Scientist: The target is the serine/threonine-protein kinase RsbW from Rhizobium.

Target sequence: MTRMIREITVDNRLEQLTEIYSGLEDFVAANGLSDDIKNRLFLVTEELFTNLVHYGYQDGVGDLIVIRVERQGLIIRLTIRDHAVAFDVSQPPTAPASDADVETMEIGGLGLFLVHEFAQSVQSRREGSENVTELVLPL

Starting binder: DITIKPSNIYEDGKVTIVYRLESEDEAKAAFVAAALAHHEEKRGYGLREKYRVTAKAFRENGLHVVEVEAKQL

Structure prediction before any mutation:
Amino acid sequence: MTRMIREITVDNRLEQLTEIYSGLEDFVAANGLSDDIKNRLFLVTEELFTNLVHYGYQDGVGDLIVIRVERQGLIIRLTIRDHAVAFDVSQPPTAPASDADVETMEIGGLGLFLVHEFAQSVQSRREGSENVTELVLPL
Amino acid sequence: DITIKPSNIYEDGKVTIVYRLESEDEAKAAFVAAALAHHEEKRGYGLREKYRVTAKAFRENGLHVVEVEAKQL
């Protein structure tokens, strides 16, 4: 059946990537998305999720992260909701001033840099204690 | 500015992911290529198939082109 919306709820643990990939593959297949869109969606989702797992929580703090992917006409909208520390992902990291040395990027910045290069738009807001991140990928 | 076009090649039940990068800015193209190589080398943090990552750079139509290739092992 064709699906325009898929929601994936996972714990803030790296192993949950397998559940994320499975849900995204189902969404891609159900909507007949191209390899271009699939590759963009997987990359941006993985980088955002792994940043949350690695940097978003104090040790021992658990959370449920809700990843929603939706086809809206000629775009794919990705929404991530979490209760991690506040962080504005809508600000693209600055590339290193003089060289293409990825090792000089601040922690978590390389992944966010790629997210901004691959997405059409990246927005975030805080609703109470919840972070809401929204990305748009064009079809 | 940089143009990024991902694509897949399927052979024998395995995938090769290719990122074609085009830019007038050589340093930008090289940096994005290195970032993609880093991403693909740690892809899935061991929870997915392993990939061999290579890259080639050349000029085409007045642009710097880098093709980053992640081949499923």

All structures and binding effects here are computed, not measured.

What happens with alanine 27 to phenylalanine, alanine 34 to glycine, alanine 35 to phenylalanine and leucine 36 to isoleucine, in the binder's first helix?

Colleague: Predicted affinity is far lower, with no reliable pose. Ala35 and Leu36 originally pack against the target's Leu110, Leu114 and Phe118. Phenylalanine may crowd that patch and glycine may loosen the helix, but the edits can't be separated.

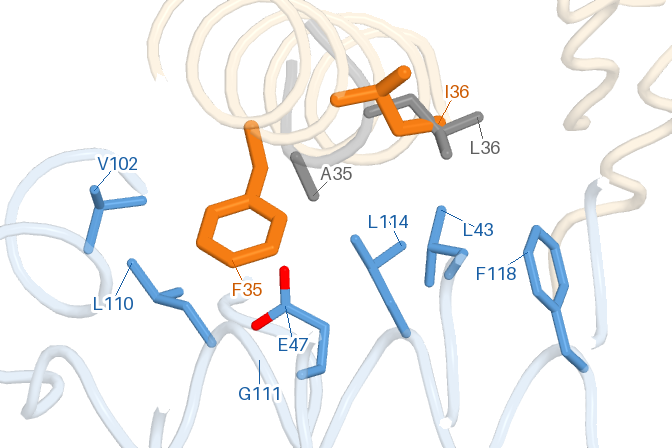
Alanine 35 to phenylalanine and leucine 36 to isoleucine near target Leu110, Leu114 and Phe118, with old side chains gray, new ones orange and target residues blue. In every panel, a dashed line is a polar contact in that particular model; the discussion ignores those that don't recur across predictions.

Scientist: And tyrosine 45 to glutamate, late in that helix, with arginine 48 to glycine in the following loop?

Colleague: This candidate comes out far behind in the prediction. Tyr45 lies against target Leu14, Thr50 and His54, and Arg48 against target Tyr21. Neither replacement keeps a steady contact.

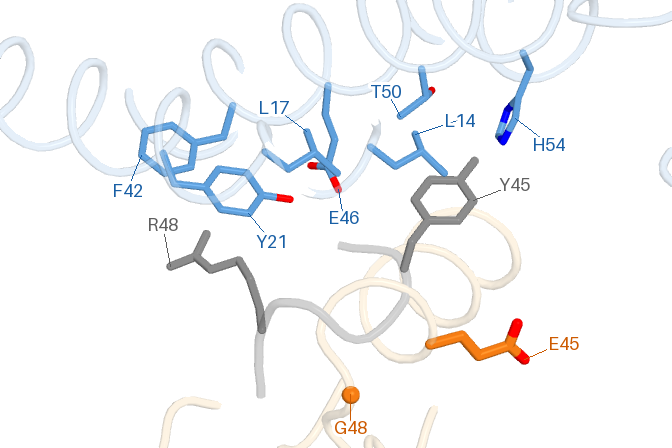
Tyrosine 45 to glutamate and arginine 48 to glycine near target Leu14, Tyr21, Thr50 and His54.

Scientist: What about isoleucine 4 to valine, in the first strand, with tyrosine 45 to leucine?

Colleague: It is a poorer predicted binder. The shorter valine still reaches the target's Phe118 but not Glu117, while leucine retains none of the tyrosine's contacts.

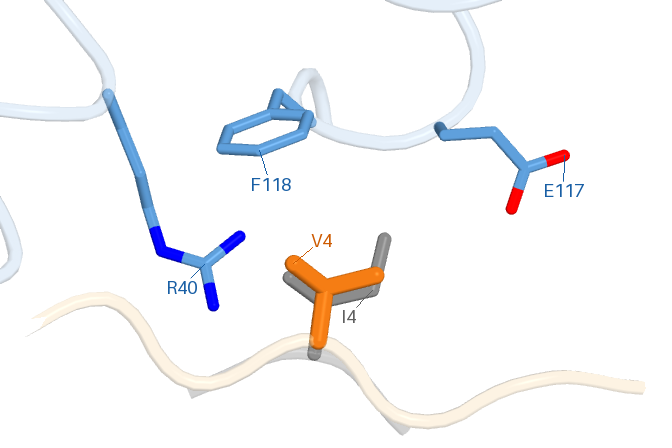
Isoleucine 4 to valine beside target Arg40, Glu117 and Phe118.

Scientist: Suppose we take lysine 5 to serine and asparagine 8 to threonine in that strand, plus alanine 30 to aspartate and histidine 38 to tryptophan in the helix?

Colleague: They are predicted to destabilize the complex greatly, leaving its arrangement uncertain. Losing Asn8's hydrogen bonds to target Asp35 and Asn39 could matter, as could tryptophan's bulk where His38 meets target Leu110.

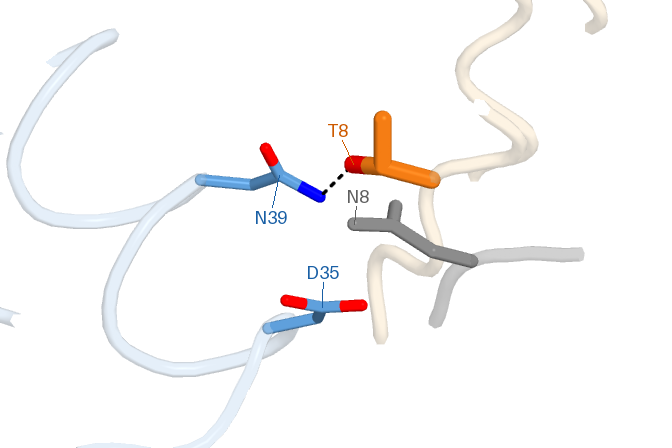
Asparagine 8 to threonine near target Asp35 and Asn39.

Scientist: Isoleucine 4 to glutamine with leucine 36 to arginine?

Colleague: Predicted affinity is much lower, and no dependable pose emerges. Both original side chains pack against the target's Phe118, so polar replacements probably suit that greasy surface badly.

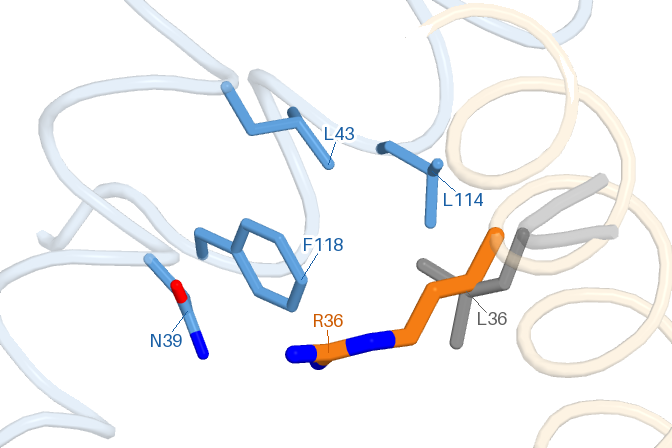
Leucine 36 to arginine near target Leu114 and Phe118.

Scientist: How does proline 6 to alanine in the strand fare, with lysine 42 to arginine in the helix?

Colleague: The pair comes out ahead in the prediction and becomes the incumbent. Pro6 only packs against the target, whereas Ala6 makes a backbone hydrogen bond to target Asp36. Proline lacks a backbone NH, which may explain the gain, though the edits aren't tested apart. Position 42 only grazes the target either way.

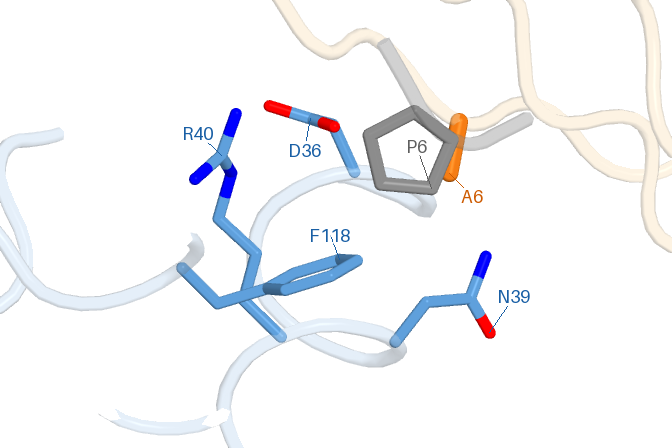
Proline 6 to alanine beside target Asp36, Asn39 and Arg40.

Scientist: From there, asparagine 8 to histidine and, in the helix, phenylalanine 31 to tyrosine?

Colleague: That is a much poorer predicted binder. His8 still touches the target's Asp35 and Asn39 but loses the hydrogen bonds. Tyr31 keeps the ring's contacts, including target Pro96, Val102, Met105, Leu110 and Phe113, though its hydroxyl might be unwelcome in such nonpolar company.

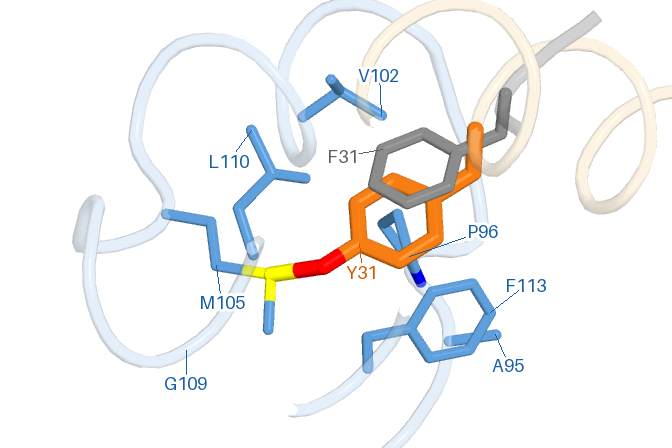
Phenylalanine 31 to tyrosine among target Pro96, Val102, Met105, Leu110 and Phe113.

Scientist: And phenylalanine 31 to valine with tyrosine 45 to phenylalanine?

Colleague: Predicted affinity is about unchanged, so the incumbent stays. Val31 gives up the target's Val102, Met105 and Leu110 but holds Pro96 and Phe113, while Phe45 keeps a ring against target Thr50 and His54. The contacts don't explain why the smaller valine is tolerated.

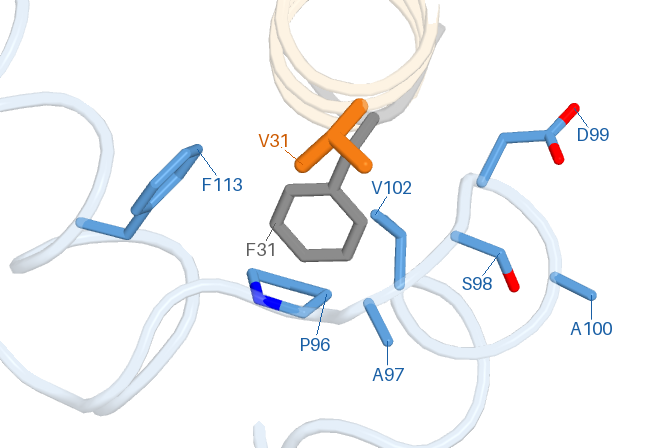
Phenylalanine 31 to valine near target Pro96, Ser98 and Phe113.

Scientist: What of tyrosine 10 to arginine in the strand and glycine 46 to tyrosine in the helix?

Colleague: These are predicted to stabilize the complex, and both carry forward. Arg10 turns a glancing contact with target Asp35 into a salt bridge. Where glycine had no steady partner, Tyr46 packs against the target's Leu14, Leu17 and Thr50 and hydrogen-bonds to His54. Either could be responsible.

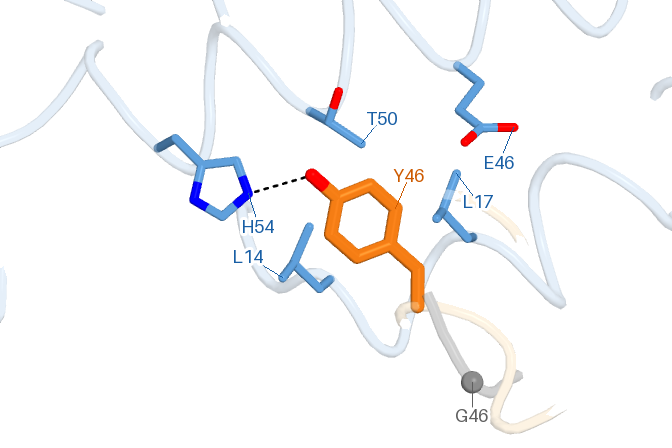
Glycine 46 to tyrosine among target Leu14, Leu17, Thr50 and His54.

Scientist: Isoleucine 4 to valine again, now with alanine 6 to asparagine?

Colleague: In the prediction, it falls behind the incumbent. Val4 again misses target Glu117. Asn6 hydrogen-bonds to target Asp36 and Asn39, but alanine's backbone bonds to them disappear, suggesting that side-chain bonds are an imperfect substitute.

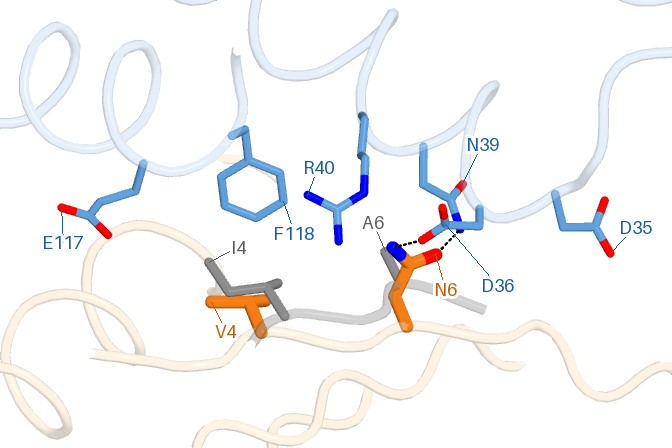
Alanine 6 to asparagine and isoleucine 4 to valine near target Asp36, Asn39, Glu117 and Phe118.

Scientist: In the helix, valine 32 to threonine and arginine 42 to glutamine?

Colleague: Predicted affinity is far lower. Thr32 still meets the target's Phe113, but brings a hydroxyl to a nonpolar contact, and Gln42 loses only marginal contacts. These changes seem small for the effect, although the binder's Ala6 also loses its main-chain-to-main-chain bond with target Asp36.

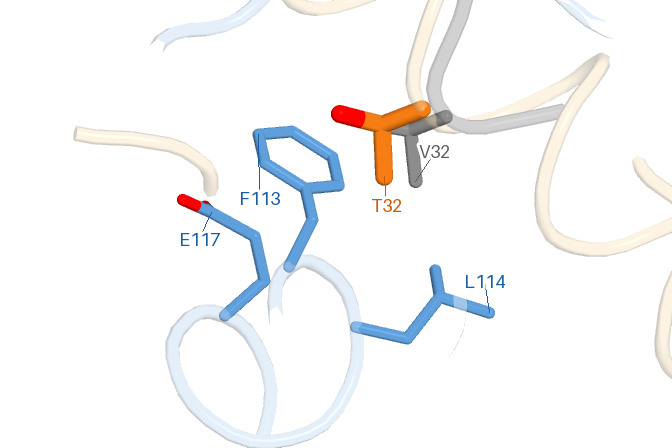
Valine 32 to threonine near target Phe113, Leu114 and Glu117.

Scientist: How about asparagine 8 to aspartate with lysine 28 to arginine in the helix?

Colleague: The prediction puts it level with the incumbent, which stays. Asp8 keeps a hydrogen bond to target Asn39 and gains a salt bridge to target Lys38, perhaps offset by repulsion from the target's Asp35. Arg28 preserves lysine's salt bridge to target Glu117.

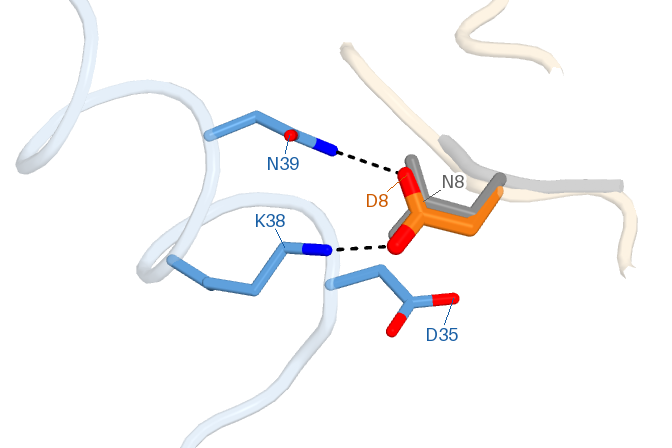
Asparagine 8 to aspartate beside target Asp35, Lys38 and Asn39.

Scientist: And asparagine 8 to lysine with isoleucine 17 to leucine, in the second strand?

Colleague: A far poorer predicted binder results, without a trustworthy pose. Ile17 only brushes the target's Asn39. Lysine may be too long to reproduce Asn8's hydrogen bonds, and it cannot accept one through its side chain.

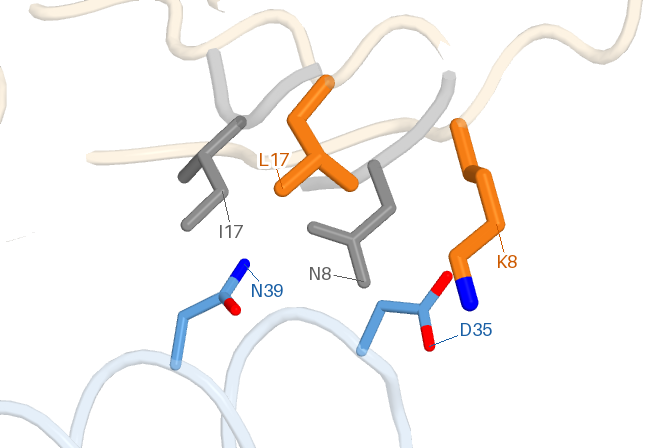
Asparagine 8 to lysine and isoleucine 17 to leucine near target Asp35 and Asn39.

Scientist: Serine 7 to arginine in the first strand, with alanine 35 to leucine?

Colleague: Together they are predicted to destabilize the complex. Position 7 stays peripheral. Leu35 adds target Phe113 to alanine's contacts, but the binder's Ala6 loses backbone bonds and Ile4 slips off target Glu117. The extra bulk may shift the binder.

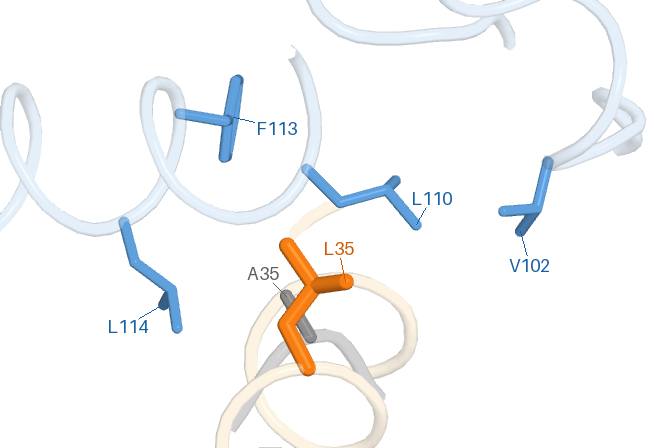
Alanine 35 to leucine near target Leu110, Phe113 and Leu114.

Scientist: What about serine 7 to tyrosine, asparagine 8 to aspartate, alanine 34 to phenylalanine and histidine 38 to valine?

Colleague: Predicted affinity is higher, making this the new incumbent. Tyr7 hardly touches the target, and Asp8 again pairs with target Lys38. Phe34 and Val38 keep their predecessors' partners, target Val102 and Leu110, but are more hydrophobic. That may help, since the earlier Asp8 candidate gained nothing, but no edit is isolated.

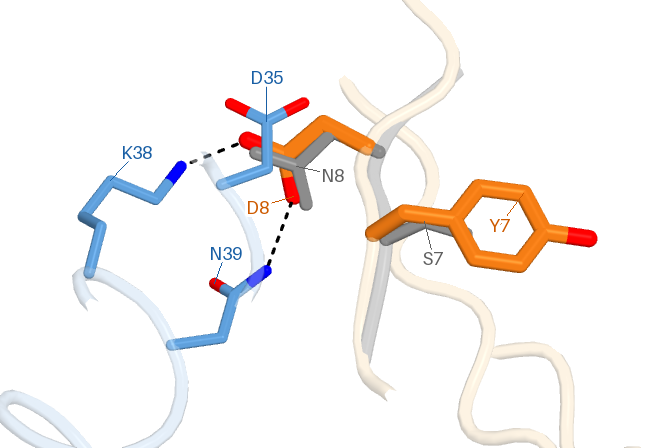
Asparagine 8 to aspartate and serine 7 to tyrosine near target Asp35, Lys38 and Asn39.

Scientist: And alanine 6 to serine with histidine 39 to asparagine, in the helix?

Colleague: It lands far behind in the prediction, with no credible pose. His39 packs against the target's Leu43, Glu46, Glu47 and Leu114 and hydrogen-bonds to Glu47. Asparagine may be too small for that role, though serine could also disturb the strand.

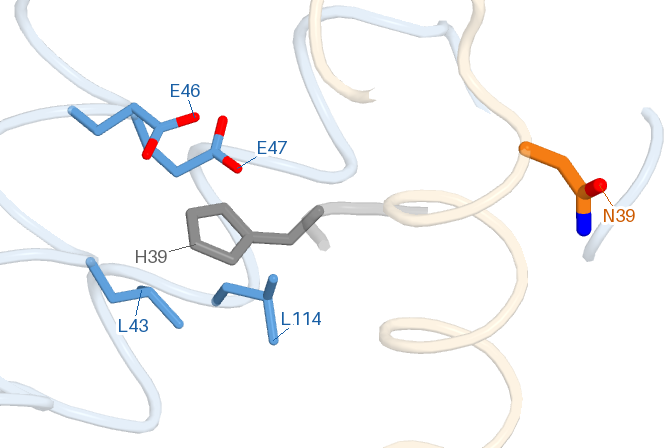
Histidine 39 to asparagine, laid onto the earlier design's pose, near target Leu43, Glu46, Glu47 and Leu114.

Scientist: Which design is best overall?

Colleague: The incumbent, a far better predicted binder than the start, with a confidently modelled interface. It carries Ala6, Tyr7, Asp8, Arg10, Phe34, Val38, Arg42 and Tyr46.

Final binder: DITIKAYDIREDGKVTIVYRLESEDEAKAAFVAFALAVHEERRGYYLREKYRVTAKAFRENGLHVVEVEAKQL

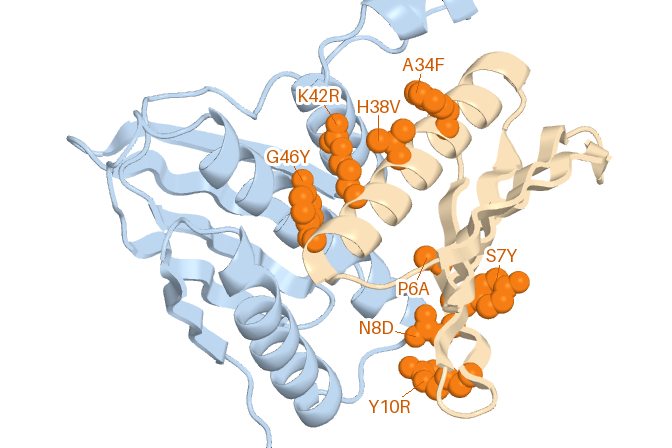
The whole final complex, with the target pale blue, the binder pale orange and side chains that differ from the start as orange spheres.

Scientist: So what does this target want?

Colleague: Although the edits come in groups, the predictions suggest a pattern. On the binder's strand they favor Ile4 against target Glu117 and Phe118, alanine at 6 with its backbone bonded to target Asp36, asparagine or aspartate at 8, and Arg10 facing target Asp35.

On the helix they favor a positive charge at 28, nonpolar side chains at 31, 32, 34, 36 and 38, and a small Ala35, facing the target's hydrophobic patch from Val102 to Phe118. They also favor keeping His39 for target Glu47, an aromatic ring at 45, and Tyr46 reaching target His54.

They argue against shortening Ile4, enlarging Ala35, putting polar groups on the hydrophobic face, or placing threonine, histidine or lysine at 8.